# Side-chain replacements in a minibinder against mannose-6-phosphate isomerase

## The target and its site

The target was mannose-6-phosphate isomerase from Acaryochloris, or possibly one domain of it.

Target sequence: MSNFPMSAHPTPIRKNAHLEQQPWGTLTILDTGPSYQIKRLEVNPGQSLGRQLHQHLNIHWIVVAGLAKVTDNTKKMLLGADQSWYVPRQTCHCLENPGRFPLTLMAVEHCVFLGEGDSLQGSVGYLCSA

Starting 92-residue minibinder: SMSLKELIRIFSRKRREAIRTEQELIEAINNDDGSKESKKRMKELLKEIKKLKNQLYKILKKIKKFGGEAYKQYRYFYLETEEAIEILEDYV

Structure prediction before any mutation:
């Protein structure tokens, strides 16, 4: 009888998930609405997302497993499992995995478009692409 | 003399204590105001995690005598604790 090797503990990909390979790991889009996106990030040991700046995105990060180092305009912070961090729009930030174990995060991104009504007409997709 | 099942229960309880203390240390590091009191609390929490790590190691050695997948799994959990201490110690 053949058995699947248990040394790799694969997680089934959900049918409507949208997985993207990245130099630092993987990004999986779990759900998308007009004003939000929910993502799972898997950051390889020692890797970083690089510096990010979003004009219209407020982001809530939640660490599922591992240890994250978050750097923003105002300070550096560490996040362990079950801890979270809010990054308001227009905040330069960087997220990295300083450890030697995989880092898994969830991100809830809210698109906060401040223009008066001008972006809502004719749009049925996600309003923030970045 | 303890069964594998009992060793796993004890290990899991100590691991939860270590994770909780790790979270407290992370909060203390993030909220450090530079005071003597803040530094003292961070050092106390780091010492506590190191104590829990040593206790986990002793239990892991007993689990090792049963071998197999149980040892591999619990060694992985132990190494996660050891790694967290290594990283967090640089901030204390």
């Amino acid at each position: 009888m053949s058995n699947f090797p248990m040394s790799a503990h694969p997680t089934p990909i959900r049918k409507n998930a949208h997985l993207e390979q990245q130099p630092w790991g993987t990004l999986t889009i779990l759900d998308t609405g007009p004003s939000y996106q929910i993502k799972r990030l898997e950051v390889n040991p020692g890797q970083s997302l690089g510096r990010q700046l979003h004009q219209h995105l407020n982001i809530h990060w939640i660490v599922v497993a591992g240890l994250a180092k978050v750097t923003d305009n105002t300070k550096k912070m560490l996040l362990g499992a079950d801890q979270s961090w809010y990054v308001p729009r227009q905040t330069c930030h960087c997220l990295e995995n300083p450890g030697r174990f995989p880092l898994t995060l969830m991100a809830v991104e809210h698109c906060v478009f401040l223009g008066e009504g001008d972006s809502l007409q004719g749009s049925v997709g996600y309003l923030c692409s970045a | 003399s303890m069964s594998l099942k009992e060793l796993i229960r004890i290990f899991s309880r100590k691991r939860r204590e270590a994770i909780r203390t790790e979270q407290e240390l992370i909060e203390a590091i993030n909220n450090d105001d530079g005071s003597k009191e803040s530094k003292k609390r961070m050092k106390e929490l780091l010492k506590e995690i190191k104590k829990l790590k040593n206790q986990l190691y002793k239990i892991l050695k007993k689990i090792k005598k049963f071998g197999g997948e149980a040892y591999k799994q619990y060694r992985y959990f132990y190494l996660e604790t050891e790694e967290a201490i290594e990283i967090l110690e640089d901030y204390v």

The site comprised strand residues, including M77, L78, L79 and Q83, and loops bearing L67, A81 and P98 to F101. Binder helix 1 lay mainly against the strands, and helix 3 mainly against the loops. Binding was never measured, and all structures and outcomes were computational predictions. Each variant was built on and compared with the template, the best design up to that point.

## The amino terminus and the R100 contact

The model suggested that M2L did not affect recognition of the target. Neither side chain made steady contact from this binder loop, and the template was unchanged.

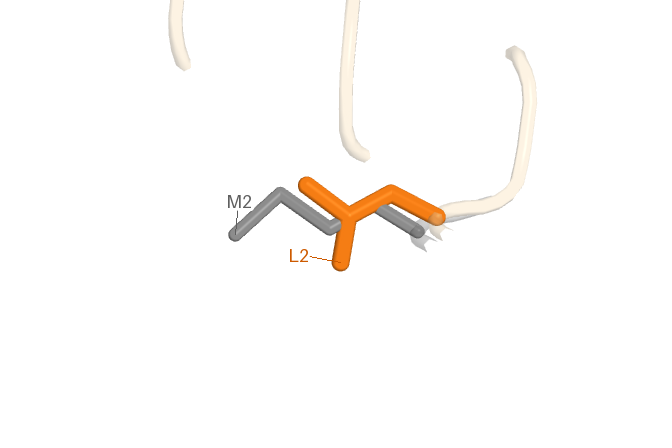
M2L, with no target residue near enough to draw; close-ups show old side chains in gray, new ones in orange and target residues in blue. Dashes in these pictures mark polar contacts in a single prediction; a bond that most other predictions lack is treated as absent in the text.

For the E86M variant, predicted affinity held steady. Binder E86, in helix 3, had formed a salt bridge with target R100, whereas methionine packed against that arginine. Nonpolar contact apparently substituted for the charge pair, but the replacement was not adopted.

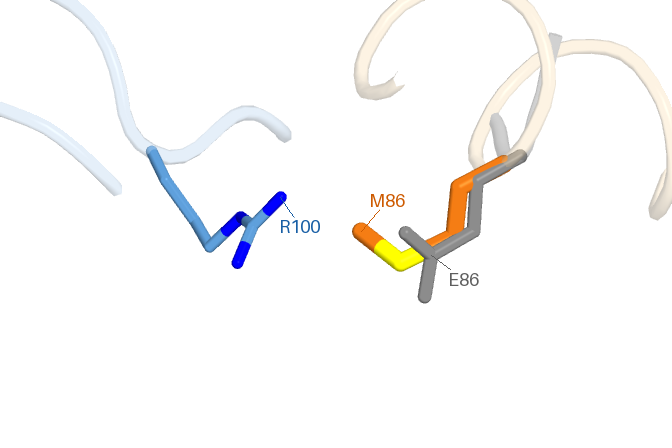
E86M beside target R100.

## Helix 1 and the target strands

Introducing E22Q/I29V left predicted binding intact. Binder Q22 grazed target L67, where glutamate had made no steady contact, while the shorter V29 lost the packing of isoleucine against target L78. That packing seemed dispensable, although the two effects were not separated. The template was retained.

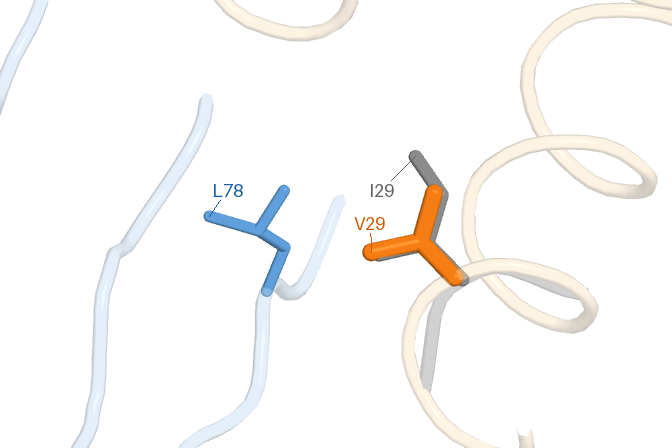
I29V near target L78.

Upon I29E, the modelled complex formed far less readily, and the variant was discarded. The binder could no longer be placed reliably on the target. Since valine had been tolerated without touching target L78, the likelier cause was the charge, which is costly to shield from water beside a leucine.

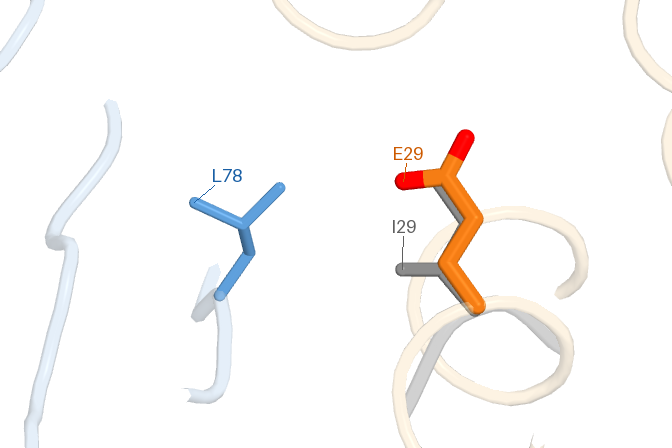
I29E near target L78.

Q23G was flagged as a predicted affinity gain and became the template. Binder Q23 had hydrogen-bonded to the backbone of target A81 and, through its own backbone, to target Q83. Glycine kept only the latter bond. Losing a bond did not explain the gain, but removing the side chain may have let helix 1 settle more comfortably.

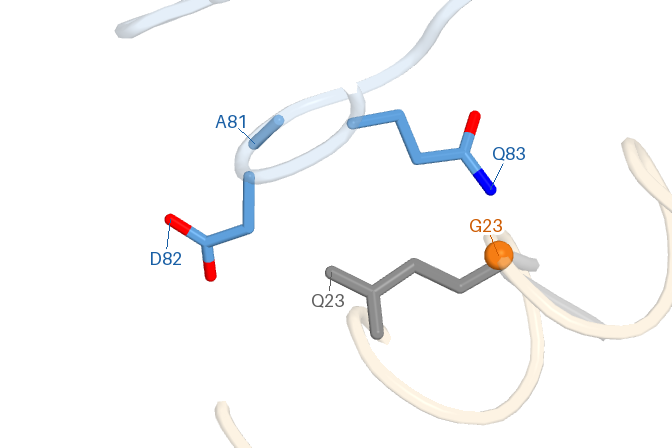
Q23G beside target A81, D82 and Q83.

The model suggested that E27R/E83R severely hindered recognition, and the pair was rejected. Binder E27 had only brushed target Q83, but binder E83, in helix 3, had packed against target G99, R100 and F101, with a salt bridge to R100 and a hydrogen bond to its backbone. No dependable binding arrangement emerged for the variant. Repulsion between binder R83 and target R100 was plausible, though neither replacement was tested alone.

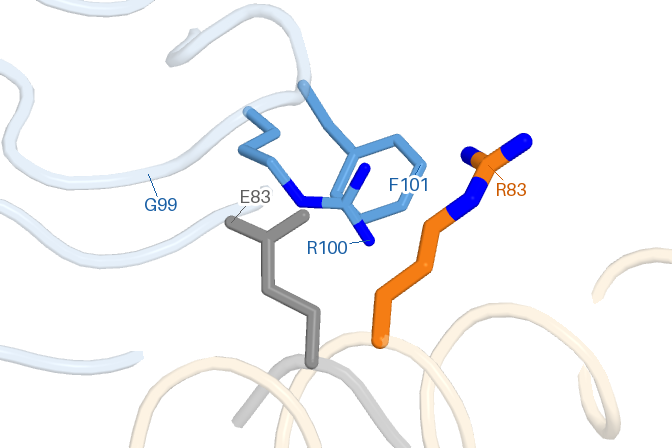
E83R facing target G99, R100 and F101.

For the I26V variant, predicted affinity declined. Binder I26 had packed against target L67, L78, L79 and Q83, whereas valine, one carbon smaller, reached only L78 and Q83. It probably underfilled this leucine-rich patch, and isoleucine was kept.

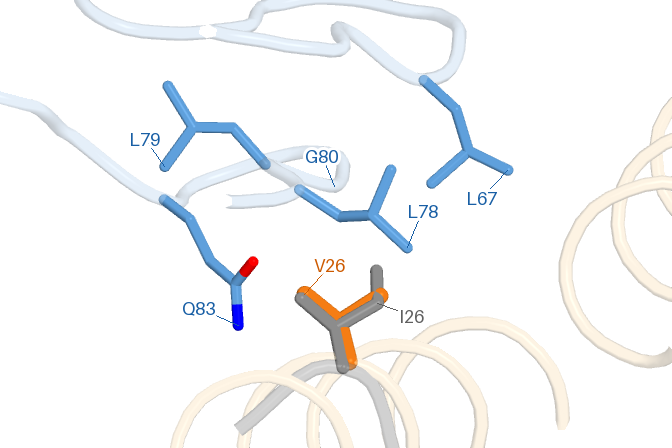
I26V among target L67, L78, L79, G80 and Q83.

Introducing I26M/L79A lowered predicted binding and was not pursued. Binder M26 still met all three target leucines but exchanged target Q83 for G80. In helix 3, binder A79 touched target F101, as leucine had. Either the flexible, unbranched methionine or the smaller alanine could have been responsible.

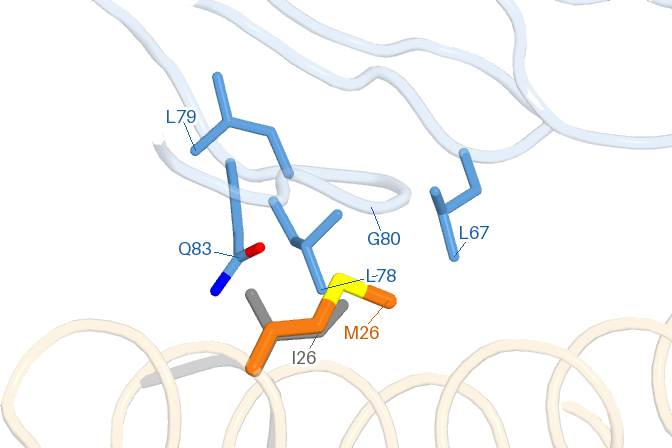
I26M among target L67, L78, L79, G80 and Q83.

Upon A18V, the modelled complex formed more readily, and this variant became the template. Neither residue at this helix 1 position made steady target contact, and binder I26 lost its packing against target L67. The contacts offered no explanation, although altered packing within the binder was a possibility.

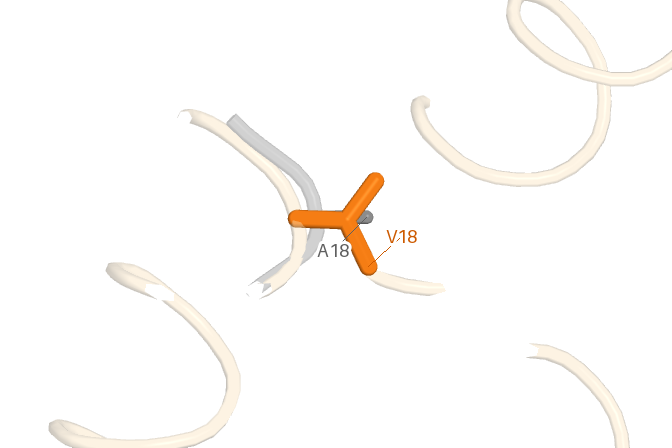
A18V, with no target residue near enough to draw.

## Helix 3 and the target loops

E86Q was flagged as probably neutral for predicted affinity and was not adopted. The salt bridge to target R100 became a hydrogen bond. Together with the methionine result, this suggested that binder position 86 did not need a negative charge.

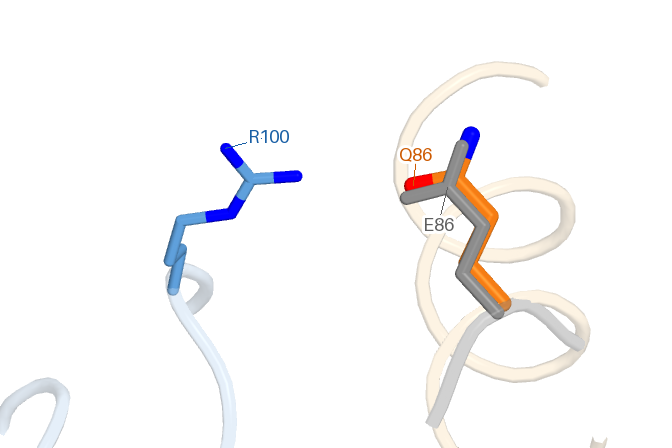
E86Q beside target R100.

The model suggested that L79M left recognition unaffected. Both side chains at binder position 79 packed against target F101, whose ring apparently accepted either of these similarly sized nonpolar partners. Leucine remained in the template.

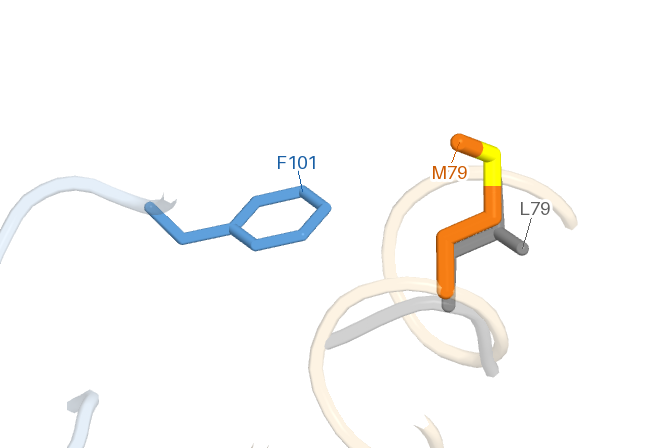
L79M against target F101.

For the E83D/I87Y variant, predicted affinity improved, and both replacements were carried forward. The shorter binder D83 lost contact with target G99 but kept the packing against R100 and F101 and the hydrogen bond to the R100 backbone. It also formed a salt bridge to R100, which E83 lacked in this template. Binder I87 had touched only target L67, whereas the broader tyrosine also reached L78 and P98. Meanwhile, binder I29 lost contact with target L78. Charge pairing and wider nonpolar coverage could each have contributed.

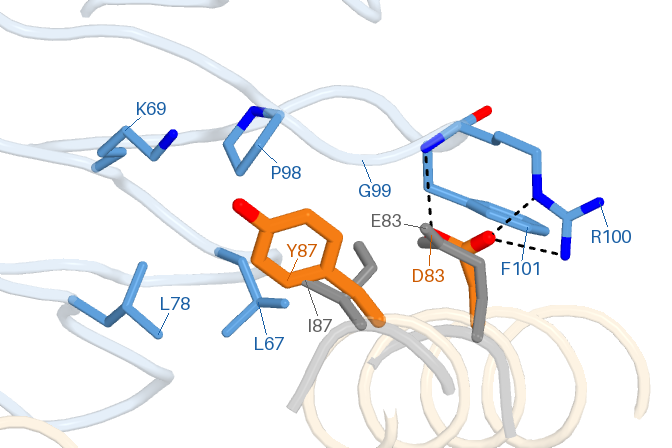
E83D/I87Y with target L67, K69, L78 and P98 to F101.

## Both helices across the site

Introducing E27N/A84I raised predicted binding and gave a new template. In helix 1, binder N27 hydrogen-bonded to target Q83, which glutamate had scarcely touched. In helix 3, A84 had packed against target L67, while isoleucine rested on target G66. An amide is a natural partner for glutamine, and a glycine leaves room for a bulkier neighbour, but the gain could not be assigned to either replacement.

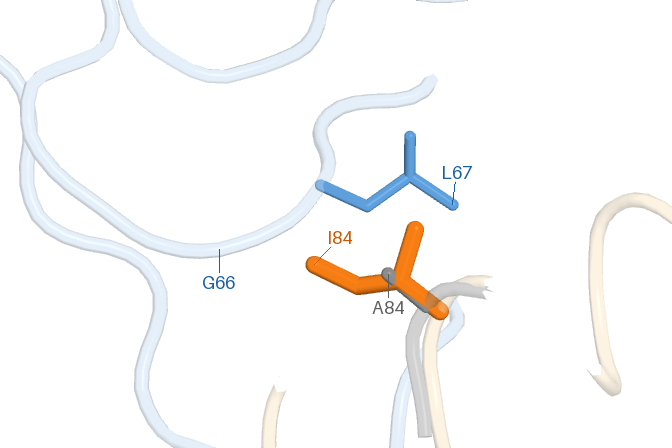
A84I beside target G66 and L67.

Upon N30F/L79Y, the modelled complex formed far less readily, and the pair was discarded. Binder N30, in helix 1, had packed against target M77 and hydrogen-bonded to the backbone of target L78. Phenylalanine touched target K76, M77 and L78 but could not make that bond. Binder Y79 retained the contact with target F101. Elsewhere, the backbone bond from binder G23 to target Q83 disappeared, as did the packing of binder I26 against target L79. Helix 1 may have been displaced, though either aromatic residue could have contributed.

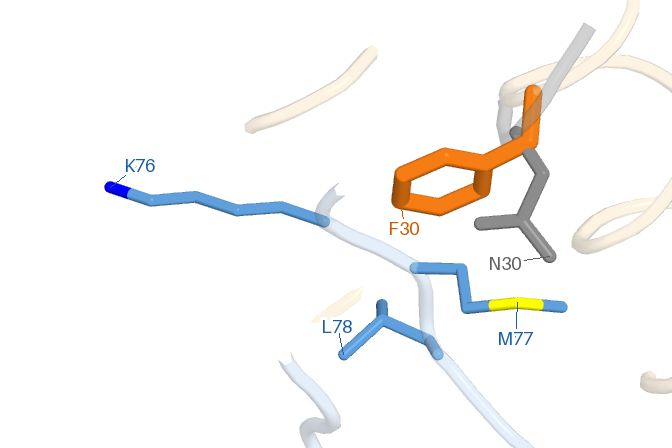
N30F against target K76, M77 and L78.

E80L/Y87I was flagged as making little difference to predicted affinity, so the template stood. Binder L80 still packed against target F101 but lost the glutamate's hydrogen bond to the backbone of target G66. Binder I87 kept target L67 and P98, while giving up L78 and a hydrogen bond that tyrosine made to K69 in this template. Binder I26 regained target L67. Nonpolar packing may have offset the lost bonds, and tyrosine was apparently not essential in this combination.

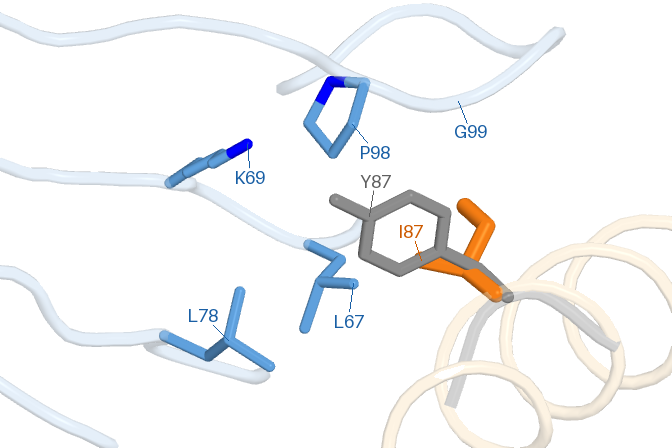
Y87I near target L67, K69, L78, P98 and G99.

The model suggested that N30L greatly hindered recognition, and it was rejected. Leucine preserved the packing against target M77 but lost the hydrogen bond to the target L78 backbone, and binder I26 again lost target L79. Because leucine resembles asparagine in size, this single replacement pointed to the amide as an anchor for helix 1, consistent with the phenylalanine variant.

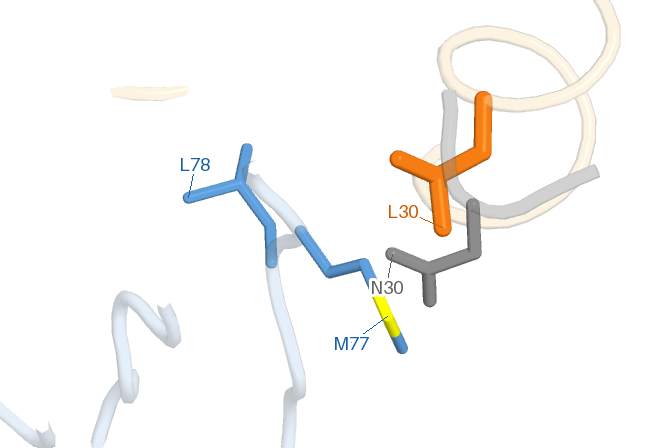
N30L beside target M77 and L78.

## The assembled interface

The best design carried A18V, Q23G, E27N, E83D, A84I and I87Y. It was predicted to bind far better than the starting design, with a confidently modelled interface.

Final sequence: SMSLKELIRIFSRKRREVIRTEGELINAINNDDGSKESKKRMKELLKEIKKLKNQLYKILKKIKKFGGEAYKQYRYFYLETEDIIEYLEDYV

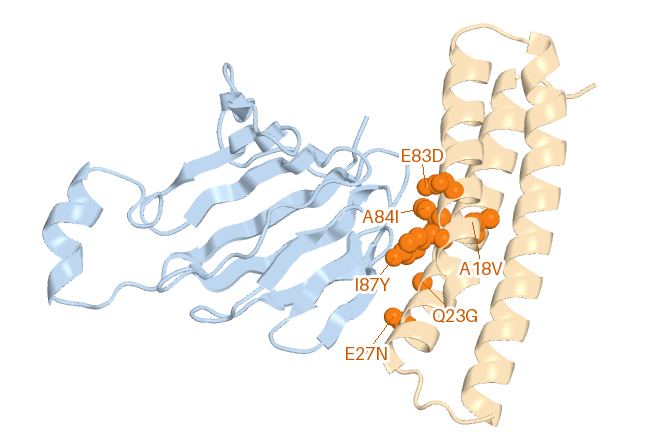
The final complex, with the target in pale blue, the binder in pale orange and side chains that differ from the start as orange spheres.

On binder helix 1, the predictions favored asparagine at position 30, bonded to the target L78 backbone, and isoleucine at 26, packed against target L78 and L79. They also favored glycine at 23, whose backbone bonded to target Q83, and valine at 18, for reasons the contacts did not reveal. An amide at 27, facing target Q83, was favored jointly with isoleucine at 84, over target G66.

On helix 3, the preferred combination was a short acid at 83, engaging target R100, and a large nonpolar surface at 87, covering target L67 and P98, with tyrosine also reaching L78. Binder Y76, L79 and E80 packed around target F101, and binder Y91 met target L78. Position 86 accepted acidic, amide or nonpolar side chains, and position 79 accepted leucine or methionine.

The predictions argued against a nonpolar residue at binder position 30, a smaller one at 26 and a negative charge at 29. They also disfavored I26M with L79A, and arginines at 27 and 83 together, the latter placing a positive charge opposite target R100.